The starting design was a 94-residue minibinder that laid one of its β-strands alongside a strand of its target, an AAA+ ATPase domain-containing protein from Pseudomonadota.

Target sequence: MKTNNAVDAARLSLLLNELRLPAIKVMWPQFAEQADKEGWHAARFLAAITEHELAERDRRRIERHLAEARLLPGKTLDAFEFEAVPMISKAQVMAITAGDSWLEKGANLLLFGPPGGGKSHLASAIGLALIENGWRVMFTRTTDLVQKLQVARRELGLEAAINRLDRFHLLILDDLAYVTKDQAEWLLCTSRRVAKDNSGLPLPSPLLILR

Starting design: MLLRRGRAYNADGNLLFQISVYEDDDGLLDVELAYPLPDGTPGSGLYYEGLDFESAEDAQDKLIEFALDDSDDDDITILYEDSEAYRRRLRRNR

Here is the predicted structure of the unmutated complex.
């Protein structure tokens, strides 16, 4: 009956809100219509809508992490010409973007070479791939970060500013060569002091540094 | 402190890249993969800080594997050189 279908749909909407399944809430009618046309068993229908919810959760998470990361627009690994940049192989890029060979272990990574050699493109592309793999990344010019932290220090908010950086698994620092040696040392020392753990040592917030 | 270096040469004797392994004050390893300028000085590359490999040899072999994976050159020879400090450490441990 149409009345029973309307009541069931209304009840389902309330349940999907309670369970926080918004992608299913939006799309289940389209999946149900496809399932009816193609003769899906109930298990296949349930798998399809739950897979859709998980995919949307990943997409929304990646979108949020991309927005905070400030990566360079359009600088992806697909657009990168590896033959023009001898500093890295595709195999190395795959290992770097997984994060478990260095980032998970707290190691830093420096990309060095002449200006205009594609370092910023590569770093931004690595950052995008890391975000897709679940890492939180922030890309910034070194001079901009130094200035922001110096302002925070003058306003007695340096510790809070450092704690906000600690939310990222990786900081990508561009243009390190354009700051003084003293500023670079101060930034690296200050960034390594992001966490206030029991050891008294700085939390290792791994860095990808472009020189 | 430099522990060891590996240099990769093509069949013509040209240096393709070098891998240098350093130990920091905490006993962690820094590893540099460098593609040299024509005069043999480092031109561009990667520098990992704070790796926890079991040995300088393991760290070096891994980075050499990556560097060779995309090489177009044939008949690559890798020459290894241990620093004097590292050789002395290895003698004490034997």
């Amino acid at each position: 009956m149409k009345t029973n279908n309307a009541v069931d749909a209304a009840r389902l909407s309330l349940l999907l809100n309670e369970l926080r399944l918004p992608a299913i809430k939006v799309m289940w009618p389209q999946f149900a219509e496809q399932a009816d046309k193609e003769g899906w068993h109930a298990a296949r229908f349930l798998a399809a809508i739950t897979e859709h919810e998980l995919a949307e959760r990943d997409r929304r998470r990646i979108e949020r992490h991309l927005a905070e990361a400030r990566l360079l627009p359009g600088k992806t690994l697909d657009a990168f010409e590896f033959e023009a940049v001898p500093m890295i192989s595709k195999a190395q890029v795959m290992a770097i973007t997984a994060g478990d060979s260095w980032l998970e272990k707290g190691a830093n990574l420096l990309l060095f070479g002449p200006p205009g050699g594609g370092k910023s493109h590569l770093a931004s592309a690595i950052g995008l791939a890391l975000i897709e793999n679940g890492w939180r990344v922030m890309f910034t010019r070194t001079t901009d970060l130094v200035q922001k932290l110096q302002v925070a220090r003058r306003e007695l908010g340096l510790e809070a500013a450092i704690n906000r950086l600690d939310r990222f698994h990786l900081l990508i620092l561009d243009d390190l060569a354009y700051v003084t040696k003293d500023q670079a040392e101060w930034l690296l020392c200050t960034s390594r002091r992001v966490a206030k753990d029991n050891s008294g040592l700085p939390l290792p917030s791994p860095l990808l540094i472009l020189r | 402190m430099l522990l060891r270096r590996g240099r990769a040469y093509n069949a013509d004797g040209n240096l393709l890249f070098q891998i240098s392994v350093y130990e920091d004050d905490d006993g962690l390893l820094d590893v540099e993969l460098a593609y040299p300028l024509p005069d043999g000085t480092p031109g561009s590359g990667l520098y990992y800080e704070g790796l926890d490999f079991e040995s300088a040899e393991d760290a070096q072999d891994k980075l050499i594997e990556f560097a060779l994976d995309d090489s177009d050159d044939d008949d690559i020879t890798i020459l290894y050189e241990d620093s004097e400090a590292y050789r002395r450490r290895l003698r004490r441990n034997r």

Every structure and outcome described here was predicted by computation, not measured.

On the binder's fourth strand, Gly45, Tyr47 and Glu49 formed backbone hydrogen bonds with target Phe112, Leu110 and Asn108, respectively. Between them, Leu46 and Tyr48 covered a hydrophobic patch made of target Ile88, Trp102 and Leu109. From the binder's first helix, Phe66 and Asp70 reached the target segment running from Ser89 to Ala95. Each mutant was compared with its parent, the best design up to that point.

## A34E and D69E

Binder Ala34, on the third strand, grazed target Phe112, while Asp69, on the first helix, just reached target Ala91. With both changed to glutamate, the mutant scored above the starting design and became the parent. Glu34 rested against Phe112, and Glu69 made no lasting contact. Glutamate's methylene groups may have offered the ring more surface than alanine did, but neither mutation was tested alone.

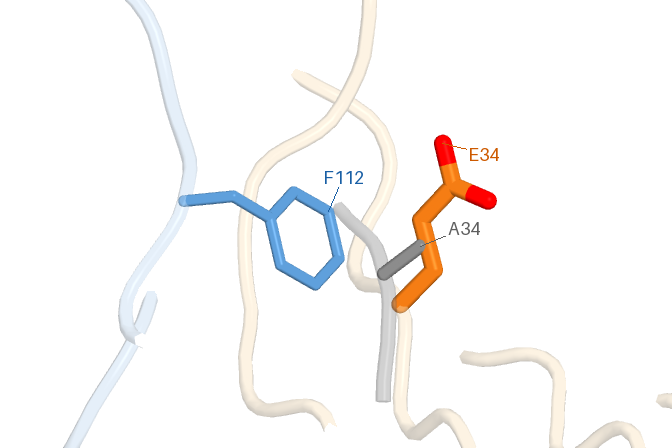
A34E beside target Phe112, with the old side chain in gray, the new one in orange and the target in blue. Throughout, dashed lines are the polar contacts of just the one model drawn; some don't hold up in repeat predictions, and the text doesn't count them.

## S44M

Ser44, on the binder's pairing strand, lay against target Met87. Methionine in its place ranked far lower than the parent. No reliable bound arrangement emerged, suggesting that this parent did not readily accommodate the longer side chain.

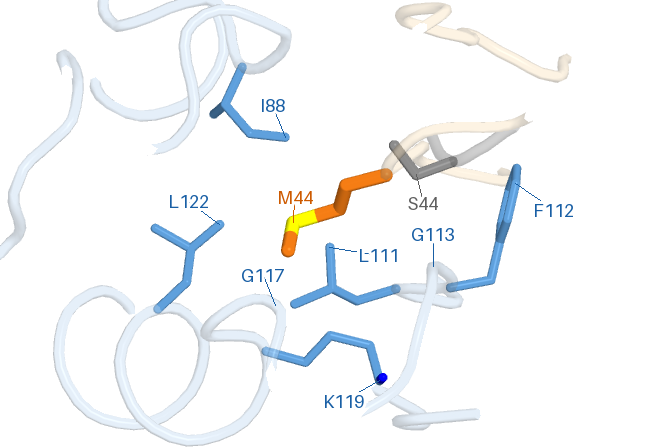
S44M with surrounding target residues, including Ile88, Leu111 and Phe112.

## S44T

Threonine kept the hydroxyl of binder Ser44 and added a methyl group near target Met87. This mutant scored below the parent, and its placement was uncertain. Threonine generally suits strands, so local fit may have mattered more than strand preference.

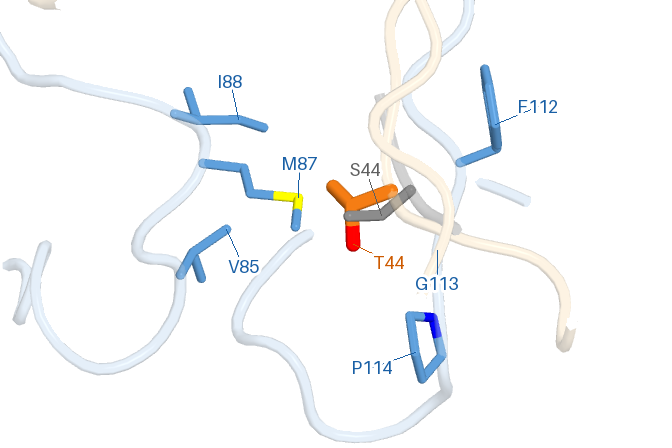
S44T among target residues including Val85, Met87 and Pro114.

## G43F and Y47I

Binder Gly43, in a loop, skimmed target Phe112, Gly113 and Pro114, while Tyr47 leaned on target Leu110 and Phe112. Substituting phenylalanine and isoleucine, respectively, gave a mutant that ranked far lower. It had no dependable pose, and the effect of filling out the loop could not be separated from that of removing the tyrosine ring.

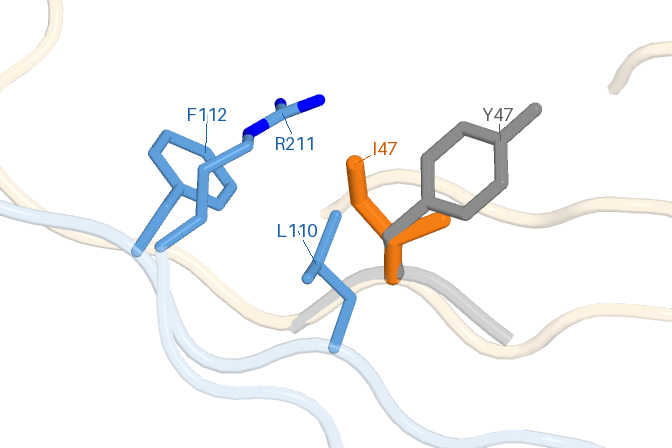
Y47I with target Leu110, Phe112 and Arg211.

## Y47K

Lysine replaced binder Tyr47, the aromatic residue lying against target Leu110 and Phe112. The mutant ranked higher and was carried forward. Lys47 kept both the backbone bond and the packing with Leu110, although it gave up Phe112, and binder Glu49 lost a side-chain hydrogen bond to target Asn108. Lysine's flexible hydrocarbon stem can cover a leucine while leaving its charge in water, which may explain why it fitted, but the contacts did not account for the gain.

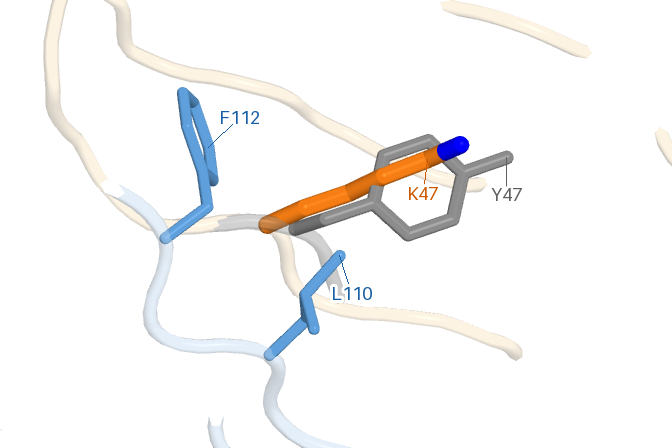
Y47K beside target Leu110 and Phe112.

## L79E

Leu79, on the binder's fifth strand, had no persistent contact with the target. Changing it to glutamate left the ranking about level, and the parent was retained. Glu79 also stayed out of the interface, probably the reason it mattered so little.

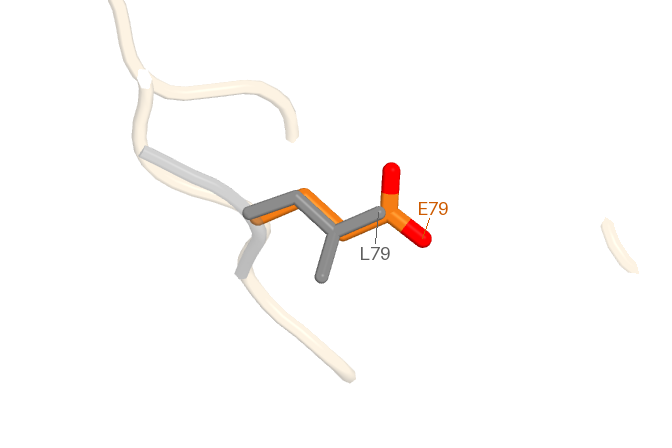
L79E, with no target residue near enough to be drawn.

## K47H

Histidine was put in place of binder Lys47, the partner of target Leu110. The result scored far below the parent. Yet His47 kept the same contacts, and others appeared: binder Tyr35 and Glu49 hydrogen-bonded to target Gln92 and Asn108, respectively, and binder Leu46 reached target Ile96. These contacts left the drop unexplained.

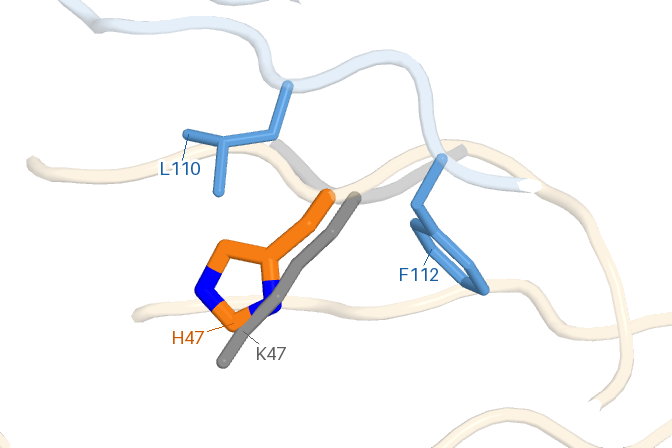
K47H beside target Leu110 and Phe112.

## E49N

Binder Glu49 paired with the backbone of target Asn108 and also lay against that residue. With the shorter, neutral asparagine here, the mutant ranked far lower and could not be placed with confidence. Either residue can supply the backbone bond, so reach or charge was probably involved. Glu49 had formed a salt bridge with target Arg192 in the starting design, though not in this parent.

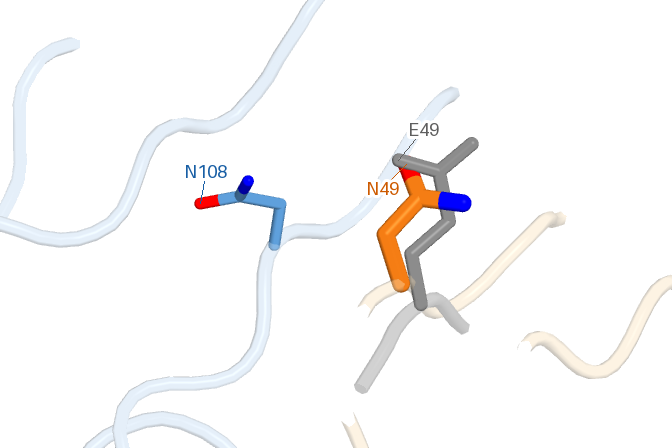
E49N with target Asn108.

## L46G

Mutation to glycine removed the side chain of binder Leu46, which nestled against target Ile88 and Leu109. The mutant scored far below the parent, with no well-defined complex. The change likely both emptied a hydrophobic contact and loosened the pairing strand.

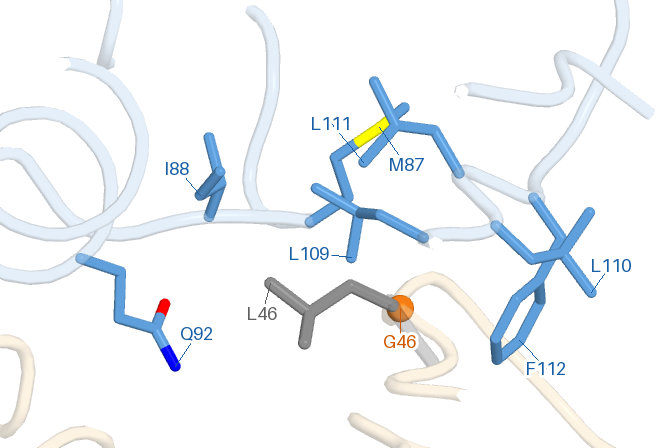
L46G laid onto the parent's pose, with target residues including Ile88, Leu109 and Leu111.

## A11R and S44M

Binder Ala11, a loop residue with no stable target contact, became arginine, while Ser44, next to target Met87, became methionine. Together they ranked lower than the parent. Arg11 found no steady partner, and Met44 traded Met87 for target Val85, Ile88, Leu111 and Gly117. That shifted packing may have been unfavorable, although an indirect effect of the arginine could not be excluded.

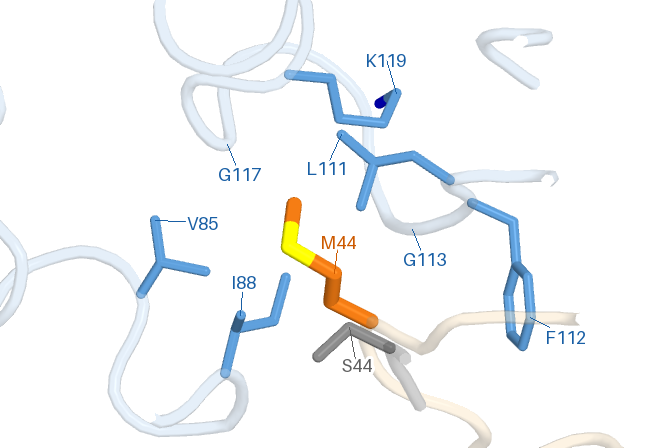
S44M among target residues including Val85, Ile88, Leu111 and Gly117.

## Y48M and E49N

Binder Tyr48, which sat against target Trp102 and Leu109, became methionine, and Glu49, opposite target Asn108, became asparagine. The pair scored far below the parent and yielded no trustworthy pose. Because E49N alone had also caused a large drop, the value of the tyrosine ring remained unresolved.

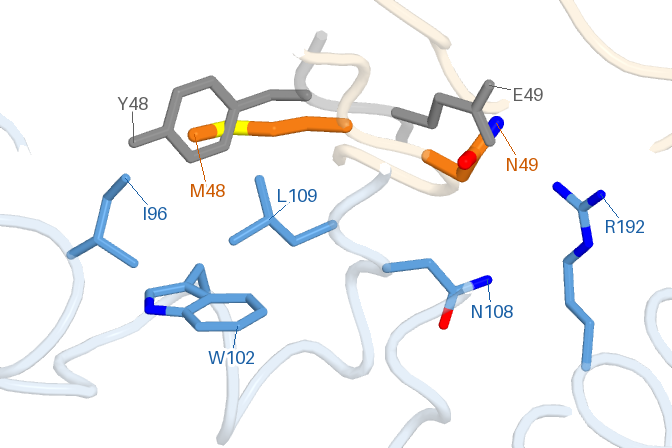
Y48M and E49N with target residues including Trp102, Asn108 and Leu109.

## G43Y

Tyrosine replaced binder Gly43, which lightly touched target Phe112 and Gly113. This mutant ranked far lower. The new ring lay on target Gly113 and Pro114, and binder Asp70 gained a hydrogen bond to the backbone of target Ala91. Added contacts did not explain the loss. The loop may have needed glycine's small size or backbone freedom, a reading consistent with the earlier mutant containing G43F.

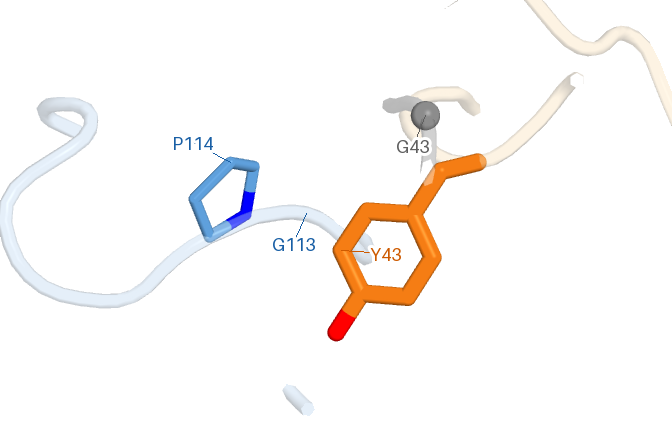
G43Y beside target Gly113 and Pro114.

## K62W

Lys62, on the binder's first helix, made no sustained contact with the target. Tryptophan at this position scored above the parent and was kept. Trp62 only brushed target Ser101, too little to explain the improvement. Its large ring may instead have helped to settle the helix at the rim of the interface.

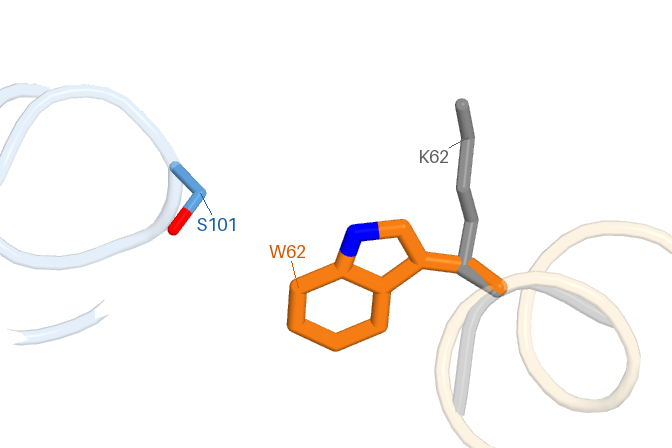
K62W near target Ser101.

## S44M in the Trp62 parent

Binder Ser44, still against target Met87, was again changed to methionine. The mutant ranked about even with the parent, so serine stayed. Met44 now kept Met87 and added target Pro86 and Pro114. The cost of methionine thus seemed to depend on the surrounding design, and perhaps on where its side chain came to rest.

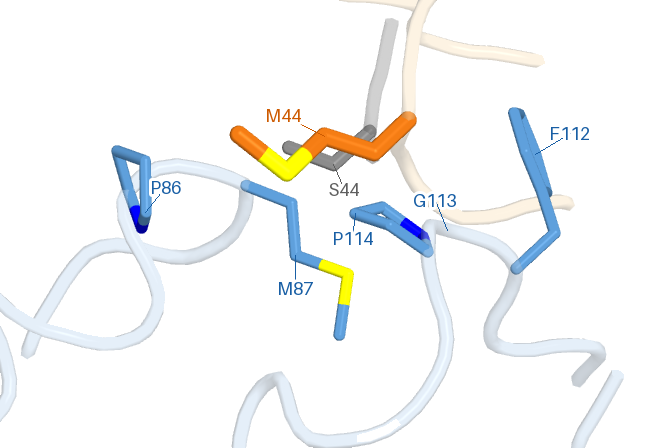
S44M with target residues including Pro86, Met87 and Pro114.

## D52W

Binder Asp52, in the loop after the pairing strand, made glancing contact with target Lys105. Its replacement by tryptophan scored far below the parent, and no convincing pose was found. A small acidic residue may have suited both the loop and the nearby positive charge better than a bulky ring.

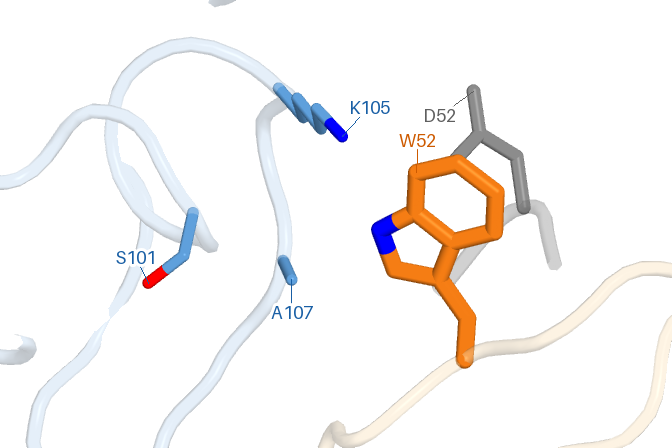
D52W laid onto the parent's pose, with target Ser101, Lys105 and Ala107.

## The final design and the target's preferences

The best design was the K62W mutant, which also carried A34E, Y47K and D69E. It ranked far higher than the start, and its interface was predicted with confidence.

Final sequence: MLLRRGRAYNADGNLLFQISVYEDDDGLLDVELEYPLPDGTPGSGLKYEGLDFESAEDAQDWLIEFALEDSDDDDITILYEDSEAYRRRLRRNR

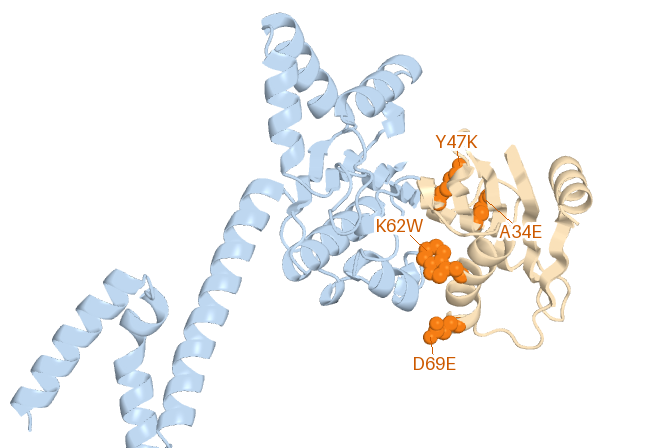
The final complex, with the target in pale blue, the binder in pale orange and side chains that differ from the start as orange spheres.

The predictions favored a binder strand paired with target Asn108 to Phe112 through the backbones of positions 45, 47 and 49. Along that strand they preferred hydrophobic leucine to glycine at 46, flexible lysine to tyrosine or histidine at 47, and acidic glutamate to asparagine at 49. Small serine was never bettered at 44, and aromatic Tyr48 remained against target Trp102 and Leu109.

Around this core, binder Glu32 and Glu34 met target Phe112, binder Tyr35 met target Met87, and the binder's helix contributed nonpolar packing through Phe66 and hydrogen bonds through Asp70. Tryptophan was favored at helix position 62, whereas the predictions argued against large aromatic rings at loop positions 43 and 52, where glycine and aspartate flanked the pairing strand.